Student: The target is the DUF7660 domain-containing protein from Bacteria, and the binder is a nanobody, with each chain numbered straight through from its first residue.
Target sequence: MNPTLFELVNKVADETTFLNFLDALRKDKLANEEWANETIELFLDAAVEWGTASTNGLPYYEKPDNPWRRCAQILYMGKVYE
Starting binder sequence: QVQLVESGGGLVQAGGSLRLSCAASGRTIKTYTMGWFRQAQGKEREFVATIIKGDGSTYYTNSVKGRFTISRDDATNTVYLQMNSLKPEDTAIYYCAATRTSDRYTLSYLWIYPYWGQGTQVTVSS

Predicted structure:
């Protein structure tokens, strides 16, 4: 079974696991899965909007201490946040 | 952006039924996986049910299987939670949520849902 993007984001702990996640995100886009944010501009806008809104956490999101994981989460939300 | 508003909560006696509605606006729910979560006083929010985008597969937490049914109406952009045989332990604020992912193994995790309603209170008296 291939791990989901969500599972991979939760395993990010260092540069190596971050690059593994980034590669999986790239492959997910290439596989033509439905993305809320189909252009680079929309993706970056979503990542910035969610990343900014979640800087101090959210009621249902606890910001991790690990900066690699935090960055990976921001990129993941570039895919799904509208 | 999608906005979600829940309604239909209230006070009901044990054994009774309620139907919750989640009206969506801004975007069609057709391309979203939709979920219901609940939070009892003093407890953490927990997964209740989901209906997956695309094929419409449904998934339920064990304590509500056979009693609760999630459904959607794309024409009215609304998701429903039919709650039958209600028990006092079903008392909670019920939240509607939306996400673009369809991986059923992750749909119980709160942070994968970027969009949430304000909640509607359900109180089940004995």
């Amino acid at each position: 079974m291939n791990p989901t993007l969500f599972e991979l984001v939760n395993k990010v702990a260092d540069e190596t696991t971050f690059l593994n996640f980034l590669d999986a995100l790239r492959k997910d886009k290439l596989a033509n899965e439905e993305w809320a944010n189909e252009t680079i501009e929309l993706f970056l806008d979503a990542a910035v909007e969610w990343g900014t809104a979640s800087t101090n956490g959210l009621p249902y999101y606890e910001k991790p201490d690990n900066p690699w994981r935090r960055c990976a989460q921001i990129l993941y939300m570039g895919k799904v946040y509208e | 952006q999608v906005q979600l508003v829940e309604s239909g909560g209230g006070l009901v006696q044990a054994g009774g039924s309620l139907r919750l509605s989640c009206a969506a606006s801004g975007r069609t729910i057709k391309t979203y996986t939709m979920g219901w979560f609940r939070q009892a006083q003093g407890k953490e929010r927990e997964f209740v049910a989901t209906i997956i985008k695309g094929d419409g597969s449904t998934y339920y937490t064990n304590s509500v299987k056979g009693r609760f049914t999630i459904s959607r109406d794309d024409a009215t952009n609304t998701v429903y939670l039919q709650m039958n045989s209600l028990k006092p332990e079903d008392t909670a604020i019920y939240y509607c949520a939306a996400t673009r992912t369809s991986d059923r193994y992750t749909l119980s995790y709160l942070w994968i849902y970027p969009y949430w309603g304000q909640g509607t209170q359900v109180t089940v008296s004995s």

Tutor: Every structure and outcome we discuss is computed, not measured: a structure prediction model's view of the interface is compared before and after each change.

Student: Trial 1 combines K53L in CDR2 with Y105E, I112V and P114D in CDR3. With respect to the target, is this variant predicted to bind more tightly than the starting design?

Tutor: Yes, far more tightly, by prediction, so it becomes the baseline. The start has no reliable modelled placement, so its old contacts can't be described. In the new model, Asp114 lies against the target's Trp50, Ala53, Ser54 and Tyr81 and hydrogen-bonds to Tyr81. Val112 rests on the target's Phe6, and its backbone hydrogen-bonds to Trp50. Glu105 hydrogen-bonds to the target's Thr4 and sits against Thr4 and Phe6, though uncomfortably near the like-charged Glu7. Leu53 only grazes the target's Glu82. Polar Asp114 plausibly suits the Tyr81 site, but four mutations arrive together and none can take the credit.

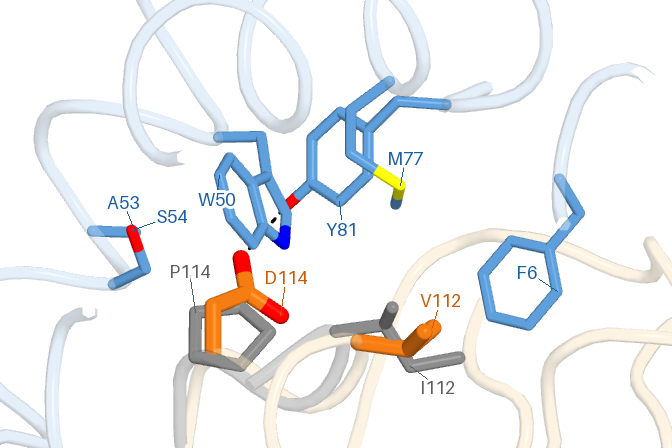
Trial 1, P114D and I112V: old side chains gray, new ones orange, and the target's Phe6, Trp50, Ala53, Ser54, Met77 and Tyr81 blue, with the old binder laid onto the new pose. These views use one predicted model apiece and draw its polar contacts as dashes; only those that persist from model to model count as bonds in the text.

Student: Trial 2 makes T106Y and D114I, both in CDR3. Should the pair be considered a gain-of-binding variant?

Tutor: No, it is predicted to lose binding, by a large margin, and the baseline stays. There, Thr106 rests on the target's Phe6 and Tyr76, while Asp114 has its hydrogen bond to Tyr81. The variant has no placement the model trusts, so its new contacts are unknown. Ile cannot replace Asp's hydrogen bond, which may contribute, but T106Y could matter equally.

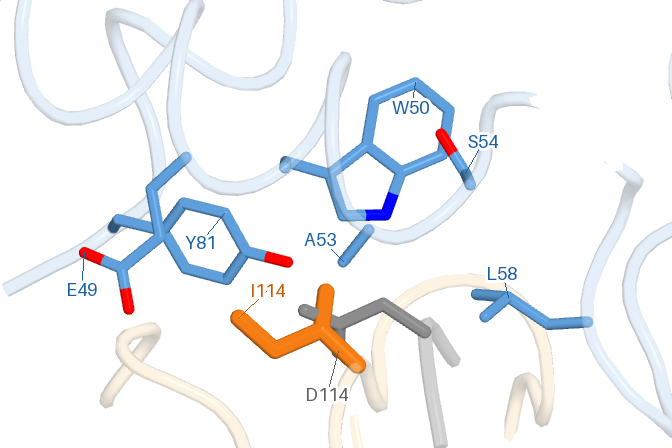
Trial 2, D114I, with the target's Glu49, Trp50, Ala53, Ser54, Leu58 and Tyr81.

Student: Trial 3 changes four CDR3 positions: D103Y/E105L/W111V/D114Y. Does that turn the baseline into a better or a worse binder?

Tutor: A much worse one, as predicted; the baseline is kept. Two of these residues are new to us. Asp103 hydrogen-bonds to the target's Tyr76 and touches Val80. Trp111 is surrounded by the target's Phe6, Val9, Trp50, Tyr61, Gln73 and Met77, and hydrogen-bonds to Asn10. With the mutations, the model no longer settles on a dependable pose. Val is far smaller than Trp, so lost coverage at 111 is a likely factor, but the trial cannot separate it from the other three.

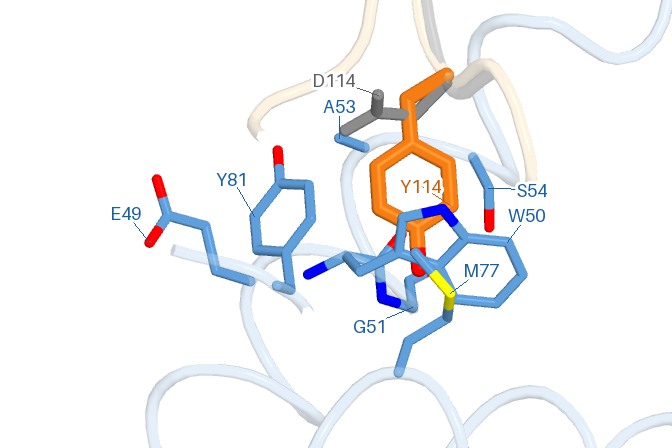
Trial 3, D114Y, laid onto the earlier design's pose, with the target's Glu49, Trp50, Gly51, Ala53, Ser54, Met77 and Tyr81.

Student: Trial 4 is a single mutation in CDR1, K30R. Would it help or hurt the interaction with the target?

Tutor: Hurt, and badly, according to the prediction, so the baseline is unchanged. That is surprising: Lys30 has no steady contact with the target, and Arg keeps the positive charge. The variant's pose is not reliable either. The contacts simply don't explain this result.

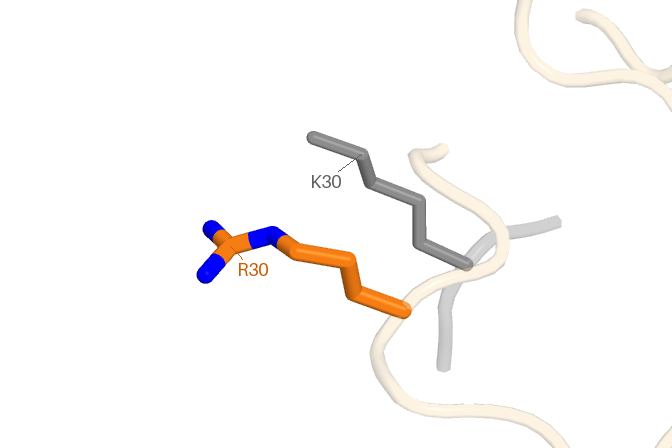
Trial 4, K30R, where no target residue is close enough to be drawn.

Student: Trial 5 pairs L53F in CDR2 with R100K, D103N and D114L in CDR3. Is the binder expected to attach to the target better than before?

Tutor: No, it is expected to attach far less well, and the baseline holds. Before the change, Arg100 lies on the target's Tyr81 and shares a backbone-to-backbone hydrogen bond with Glu82. Asp103 and Asp114 hydrogen-bond to Tyr76 and Tyr81, and Leu53 has only its slight contact with Glu82. Afterwards no credible pose remains. Leu at 114 cannot hydrogen-bond through its side chain, a plausible part of the loss, but the four effects stay tangled.

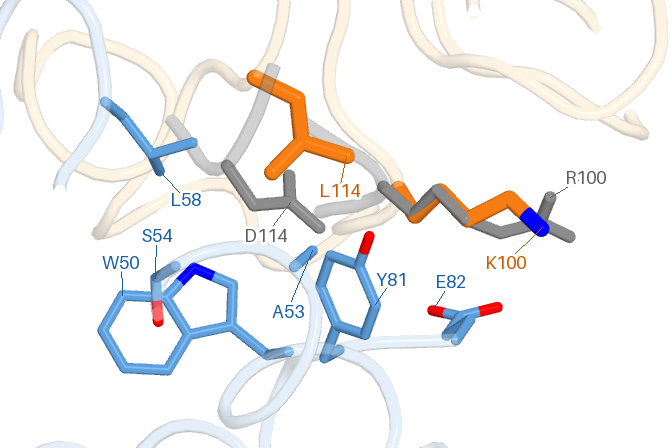
Trial 5, D114L and R100K, with the target's Trp50, Ala53, Ser54, Leu58, Tyr81 and Glu82.

Student: Trial 6 tests one CDR3 position alone, W111F. Is this variant predicted to bind more tightly than the baseline?

Tutor: No; predicted binding is far weaker, and Trp111 stays. This time the effect belongs to one residue. Trp111 fills a mostly nonpolar site on the target and also hydrogen-bonds to Asn10. Phe is aromatic too, but it is smaller and has no polar group, so it probably cannot do both jobs. The model gives no firm pose to show what it does instead.

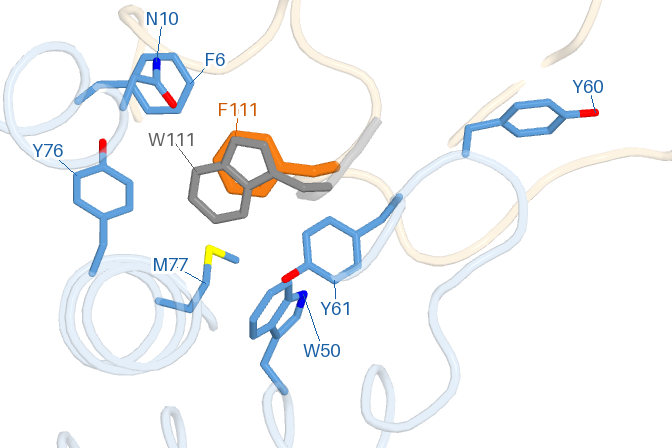
Trial 6, W111F, with the target's Phe6, Asn10, Trp50, Tyr60, Tyr61, Tyr76 and Met77.

Student: Trial 7 isolates D103Y, in CDR3. Should it count as a gain-of-binding variant?

Tutor: No, it is predicted to lose binding heavily, so Asp103 remains in the baseline. Asp103 hydrogen-bonds to the target's Tyr76 and rests against Val80; the Tyr variant has no well-defined placement. Tyr is much bulkier than Asp, and a likely reading is that the large ring is poorly accommodated here.

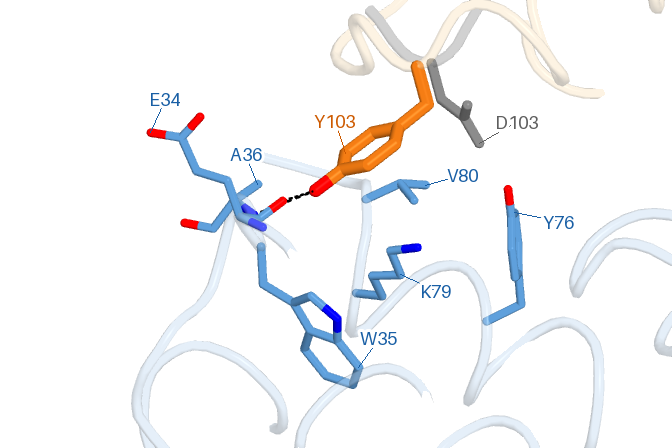
Trial 7, D103Y, with the target's Glu34, Trp35, Ala36, Tyr76, Lys79 and Val80.

Student: Trial 8 makes T99M/R100K/L110G/V112T, all in CDR3. A better or a worse binder?

Tutor: Much worse, by prediction; the baseline carries on. In it, Thr99 makes slight contact with the target's Met77 and Tyr81, and Leu110 brushes Tyr60. Arg100 covers Tyr81, and Val112 lies on Phe6. The variant's contacts can't be read, for want of a trustworthy pose. Thr is more polar than Val, which may suit the spot beside Phe6 less well, but nothing here isolates that change.

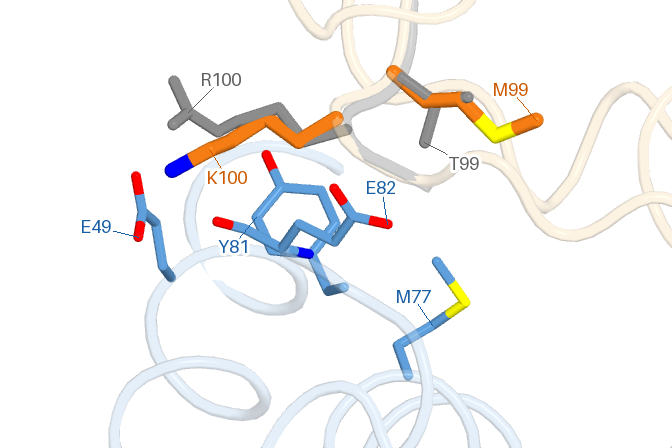
Trial 8, R100K and T99M, laid onto the earlier design's pose, with the target's Glu49, Met77, Tyr81 and Glu82.

Student: Trial 9 is another CDR3 set: S102A, Y109F, V112M and D114L. Would it help or hurt?

Tutor: Hurt, with a large predicted loss, and the baseline is retained. Ser102 hydrogen-bonds to the target's Glu82, Tyr109 lies on Phe6, and Val112 and Asp114 hold the places already described. The model finds no convincing pose for the variant. Ala102 and Leu114 both lack the polar groups that made side-chain hydrogen bonds, a reasonable partial explanation, though no single mutation can be blamed.

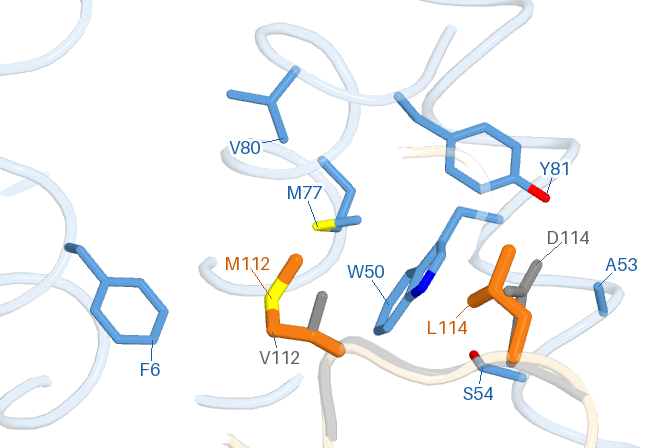
Trial 9, D114L and V112M, laid onto the earlier design's pose, with the target's Phe6, Trp50, Ala53, Ser54, Met77, Val80 and Tyr81.

Student: Trial 10 is L110A alone, in CDR3. Is the binder predicted to attach better than before?

Tutor: Yes, better, and L110A joins the baseline. Leu110 only skims the target's Tyr60, and Ala110 only skims Tyr61, so the position itself contributes little either way. Elsewhere, Val112 now reaches the target's Met77 and Trp116 rests on Tyr61. The smaller side chain may let its neighbors settle closer, though that is an inference.

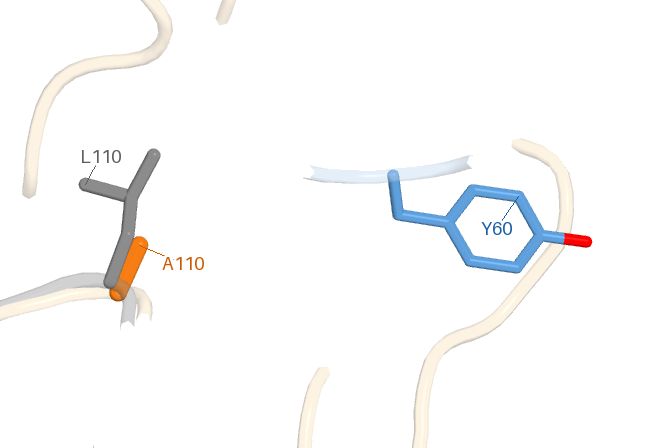
Trial 10, L110A, with the target's Tyr60.

Student: Trial 11 returns to CDR3's Trp111 with W111I. Does this variant bind more tightly than the new baseline?

Tutor: No; it is predicted to bind far more weakly, and the baseline stands. Trp111 still lies among the target's Phe6, Val9, Trp50, Tyr61, Gln73 and Met77. Ile is nonpolar but smaller and without a ring, so it probably covers too little of that surface. Its actual contacts are unknown, since its modelled placement is unreliable.

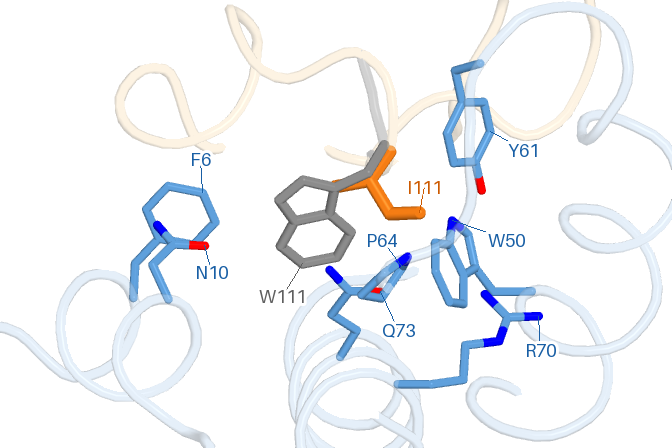
Trial 11, W111I, laid onto the earlier design's pose, with the target's Phe6, Asn10, Trp50, Tyr61, Pro64, Arg70 and Gln73.

Student: Trial 12 joins L53V in CDR2 to T99N, E105P and Y109T in CDR3. Is it a gain-of-binding variant?

Tutor: No, the prediction is a large loss, with no change to the baseline. Leu53 and Thr99 make only light contacts, Thr99 now also reaching the target's Trp50. Glu105 hydrogen-bonds to Thr4, and Tyr109 covers Phe6. The variant yields no dependable pose. Thr lacks Tyr's ring, so weaker cover of Phe6 is one plausible cause among four mutations.

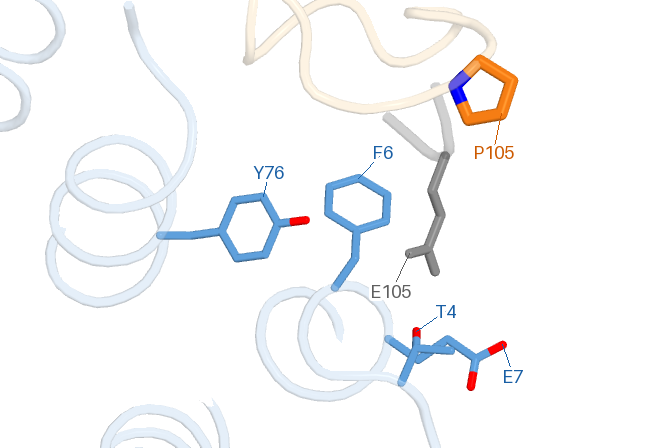
Trial 12, E105P, laid onto the earlier design's pose, with the target's Thr4, Phe6, Glu7 and Tyr76.

Student: Trial 13 takes CDR3 position 109 by itself, Y109L. Better or worse binder?

Tutor: Far worse, by prediction, so Tyr109 stays. Here the model does show a pose, and Leu109 still lies on the target's Phe6. The visible losses are nearby: Trp111 leaves Val9, Asp114 leaves Ser54 and Trp116 leaves Tyr61. Leu keeps the nonpolar character but not the aromatic ring, which may be what supports this arrangement.

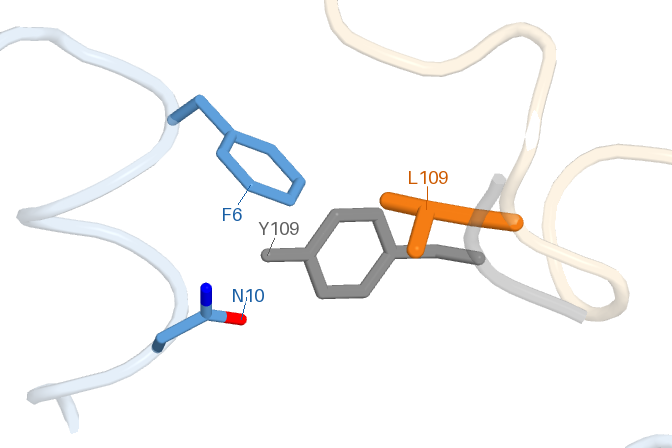
Trial 13, Y109L, with the target's Phe6 and Asn10.

Student: Trial 14 puts S102D, D103Y, W111E and V112T into CDR3 together. Help or hurt?

Tutor: Hurt, severely, in the prediction; the baseline is unaltered. Ser102 and Asp103 give up their places by Glu82 and Tyr76, Trp111 its broad nonpolar contact, and Val112 its spot on Met77. No sound pose replaces them. Glu111 would bring a negative charge to a largely nonpolar site, a likely problem. D103Y also did badly alone on the earlier baseline, so the blame can't be assigned to one change.

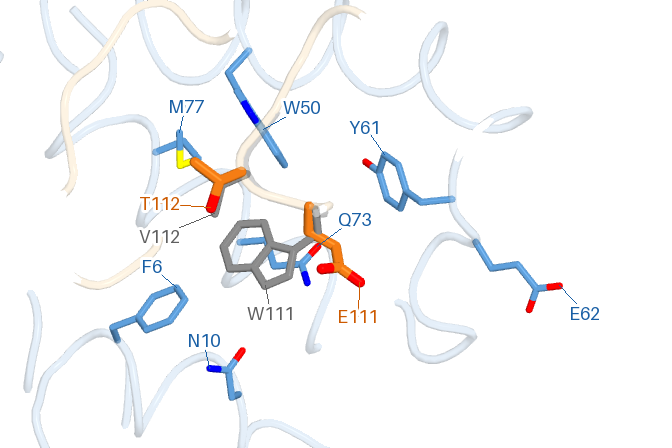
Trial 14, W111E and V112T, laid onto the earlier design's pose, with the target's Phe6, Asn10, Trp50, Tyr61, Glu62, Gln73 and Met77.

Student: Trial 15 changes two CDR3 residues, R100P and S102G. Is the binder expected to attach better?

Tutor: No, much less well, by prediction, and the baseline is kept. Pro100 still lies on the target's Tyr81 and keeps the backbone-to-backbone hydrogen bond with Glu82. Gly102, however, has no side chain to replace Ser102's hydrogen bond to Glu82, which may be part of the trouble. The whole pose shifts: Tyr95 leaves Tyr60 and Thr101 leaves Met77, while Trp116 moves onto Pro59. The two mutations' shares remain unknown.

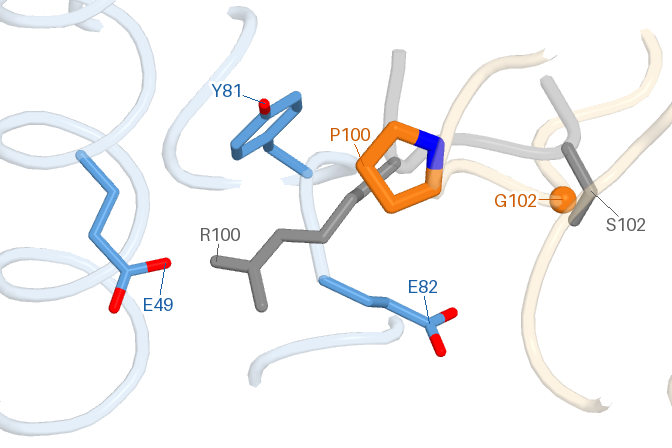
Trial 15, R100P and S102G, with the target's Glu49, Tyr81 and Glu82.

Student: Trial 16 brings back K30R in CDR1 and adds D103L in CDR3. Does the pair bind more tightly than the baseline?

Tutor: Yes, it is predicted to bind more tightly, and both mutations enter the baseline. Arg30, like Lys30, has no steady target contact. Leu103 gives up the hydrogen bond to the target's Tyr76 but stays against Val80, where a nonpolar side chain plausibly fits well. Not everything improves: Tyr95 leaves Tyr60, Thr101 leaves Met77, and Glu105 loses its hydrogen bond to Thr4. K30R did badly alone in an earlier background, so its part here is unclear.

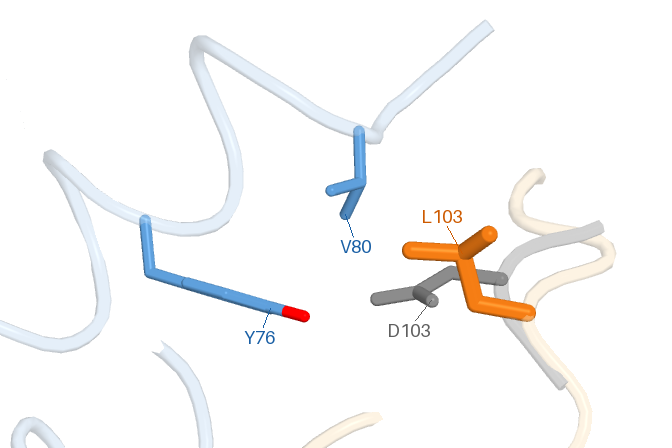
Trial 16, D103L, with the target's Tyr76 and Val80.

Student: Trial 17 combines L53R in CDR2 with S102T, Y109R and Y115R in CDR3. Is it a gain-of-binding variant?

Tutor: No, a large loss is predicted, and the baseline remains. Arg53 does gain a salt bridge with the target's Glu82, Arg109 still lies on Phe6, and Trp111 picks up Tyr61. Against that, Thr102 only grazes Glu82, and Arg115 loses Tyr115's contact with Ala53 and Leu58. Swapping an aromatic ring for a charge beside those nonpolar residues is a likely cost, though not an isolated one.

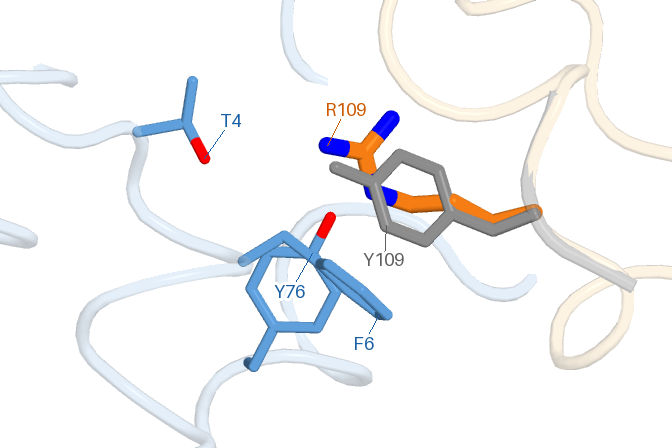
Trial 17, Y109R, with the target's Thr4, Phe6 and Tyr76, and the old binder laid onto the new pose.

Student: Which design is the overall best?

Tutor: The one from trial 16, predicted to be far better than the start, with a confident modelled interface. It carries K30R, K53L, D103L, Y105E, L110A, I112V and P114D.
Final binder sequence: QVQLVESGGGLVQAGGSLRLSCAASGRTIRTYTMGWFRQAQGKEREFVATIILGDGSTYYTNSVKGRFTISRDDATNTVYLQMNSLKPEDTAIYYCAATRTSLRETLSYAWVYDYWGQGTQVTVSS

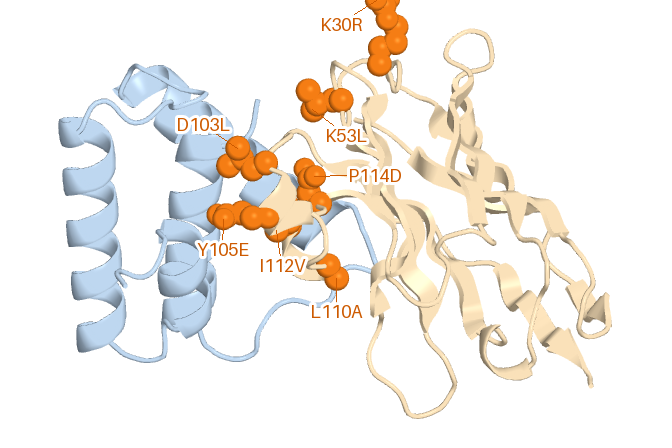
The whole final complex, target pale blue and binder pale orange, with the side chains that differ from the start as orange spheres.

Student: What, then, does this target want from a binder?

Tutor: The predictions favor a CDR3 that does most of the work. The clearest need is Trp at 111, over the target's Phe6, Val9, Trp50, Gln73 and Met77: Phe and Ile each fail there alone. Tyr at 109 is favored over Leu against Phe6, so keep the ring. At 103, avoid Tyr; Leu against Val80 is promising, though tested only alongside K30R. At 110, small Ala beats Leu.

Other lessons are less certain, because those mutations came in groups. Asp114, beside Trp50 and Tyr81, looks best kept polar and compact, as Ile, Leu and Tyr appear only in losing sets. Val112 near Phe6 and Met77, Ser102 by Glu82 and Tyr115 over Ala53 and Leu58 also seem worth keeping. In the framework, Arg45 forms a salt bridge with the target's Glu62, so its positive charge suits that spot. Finally, treat position 30 cautiously: its effect depends on background, and no contact explains it.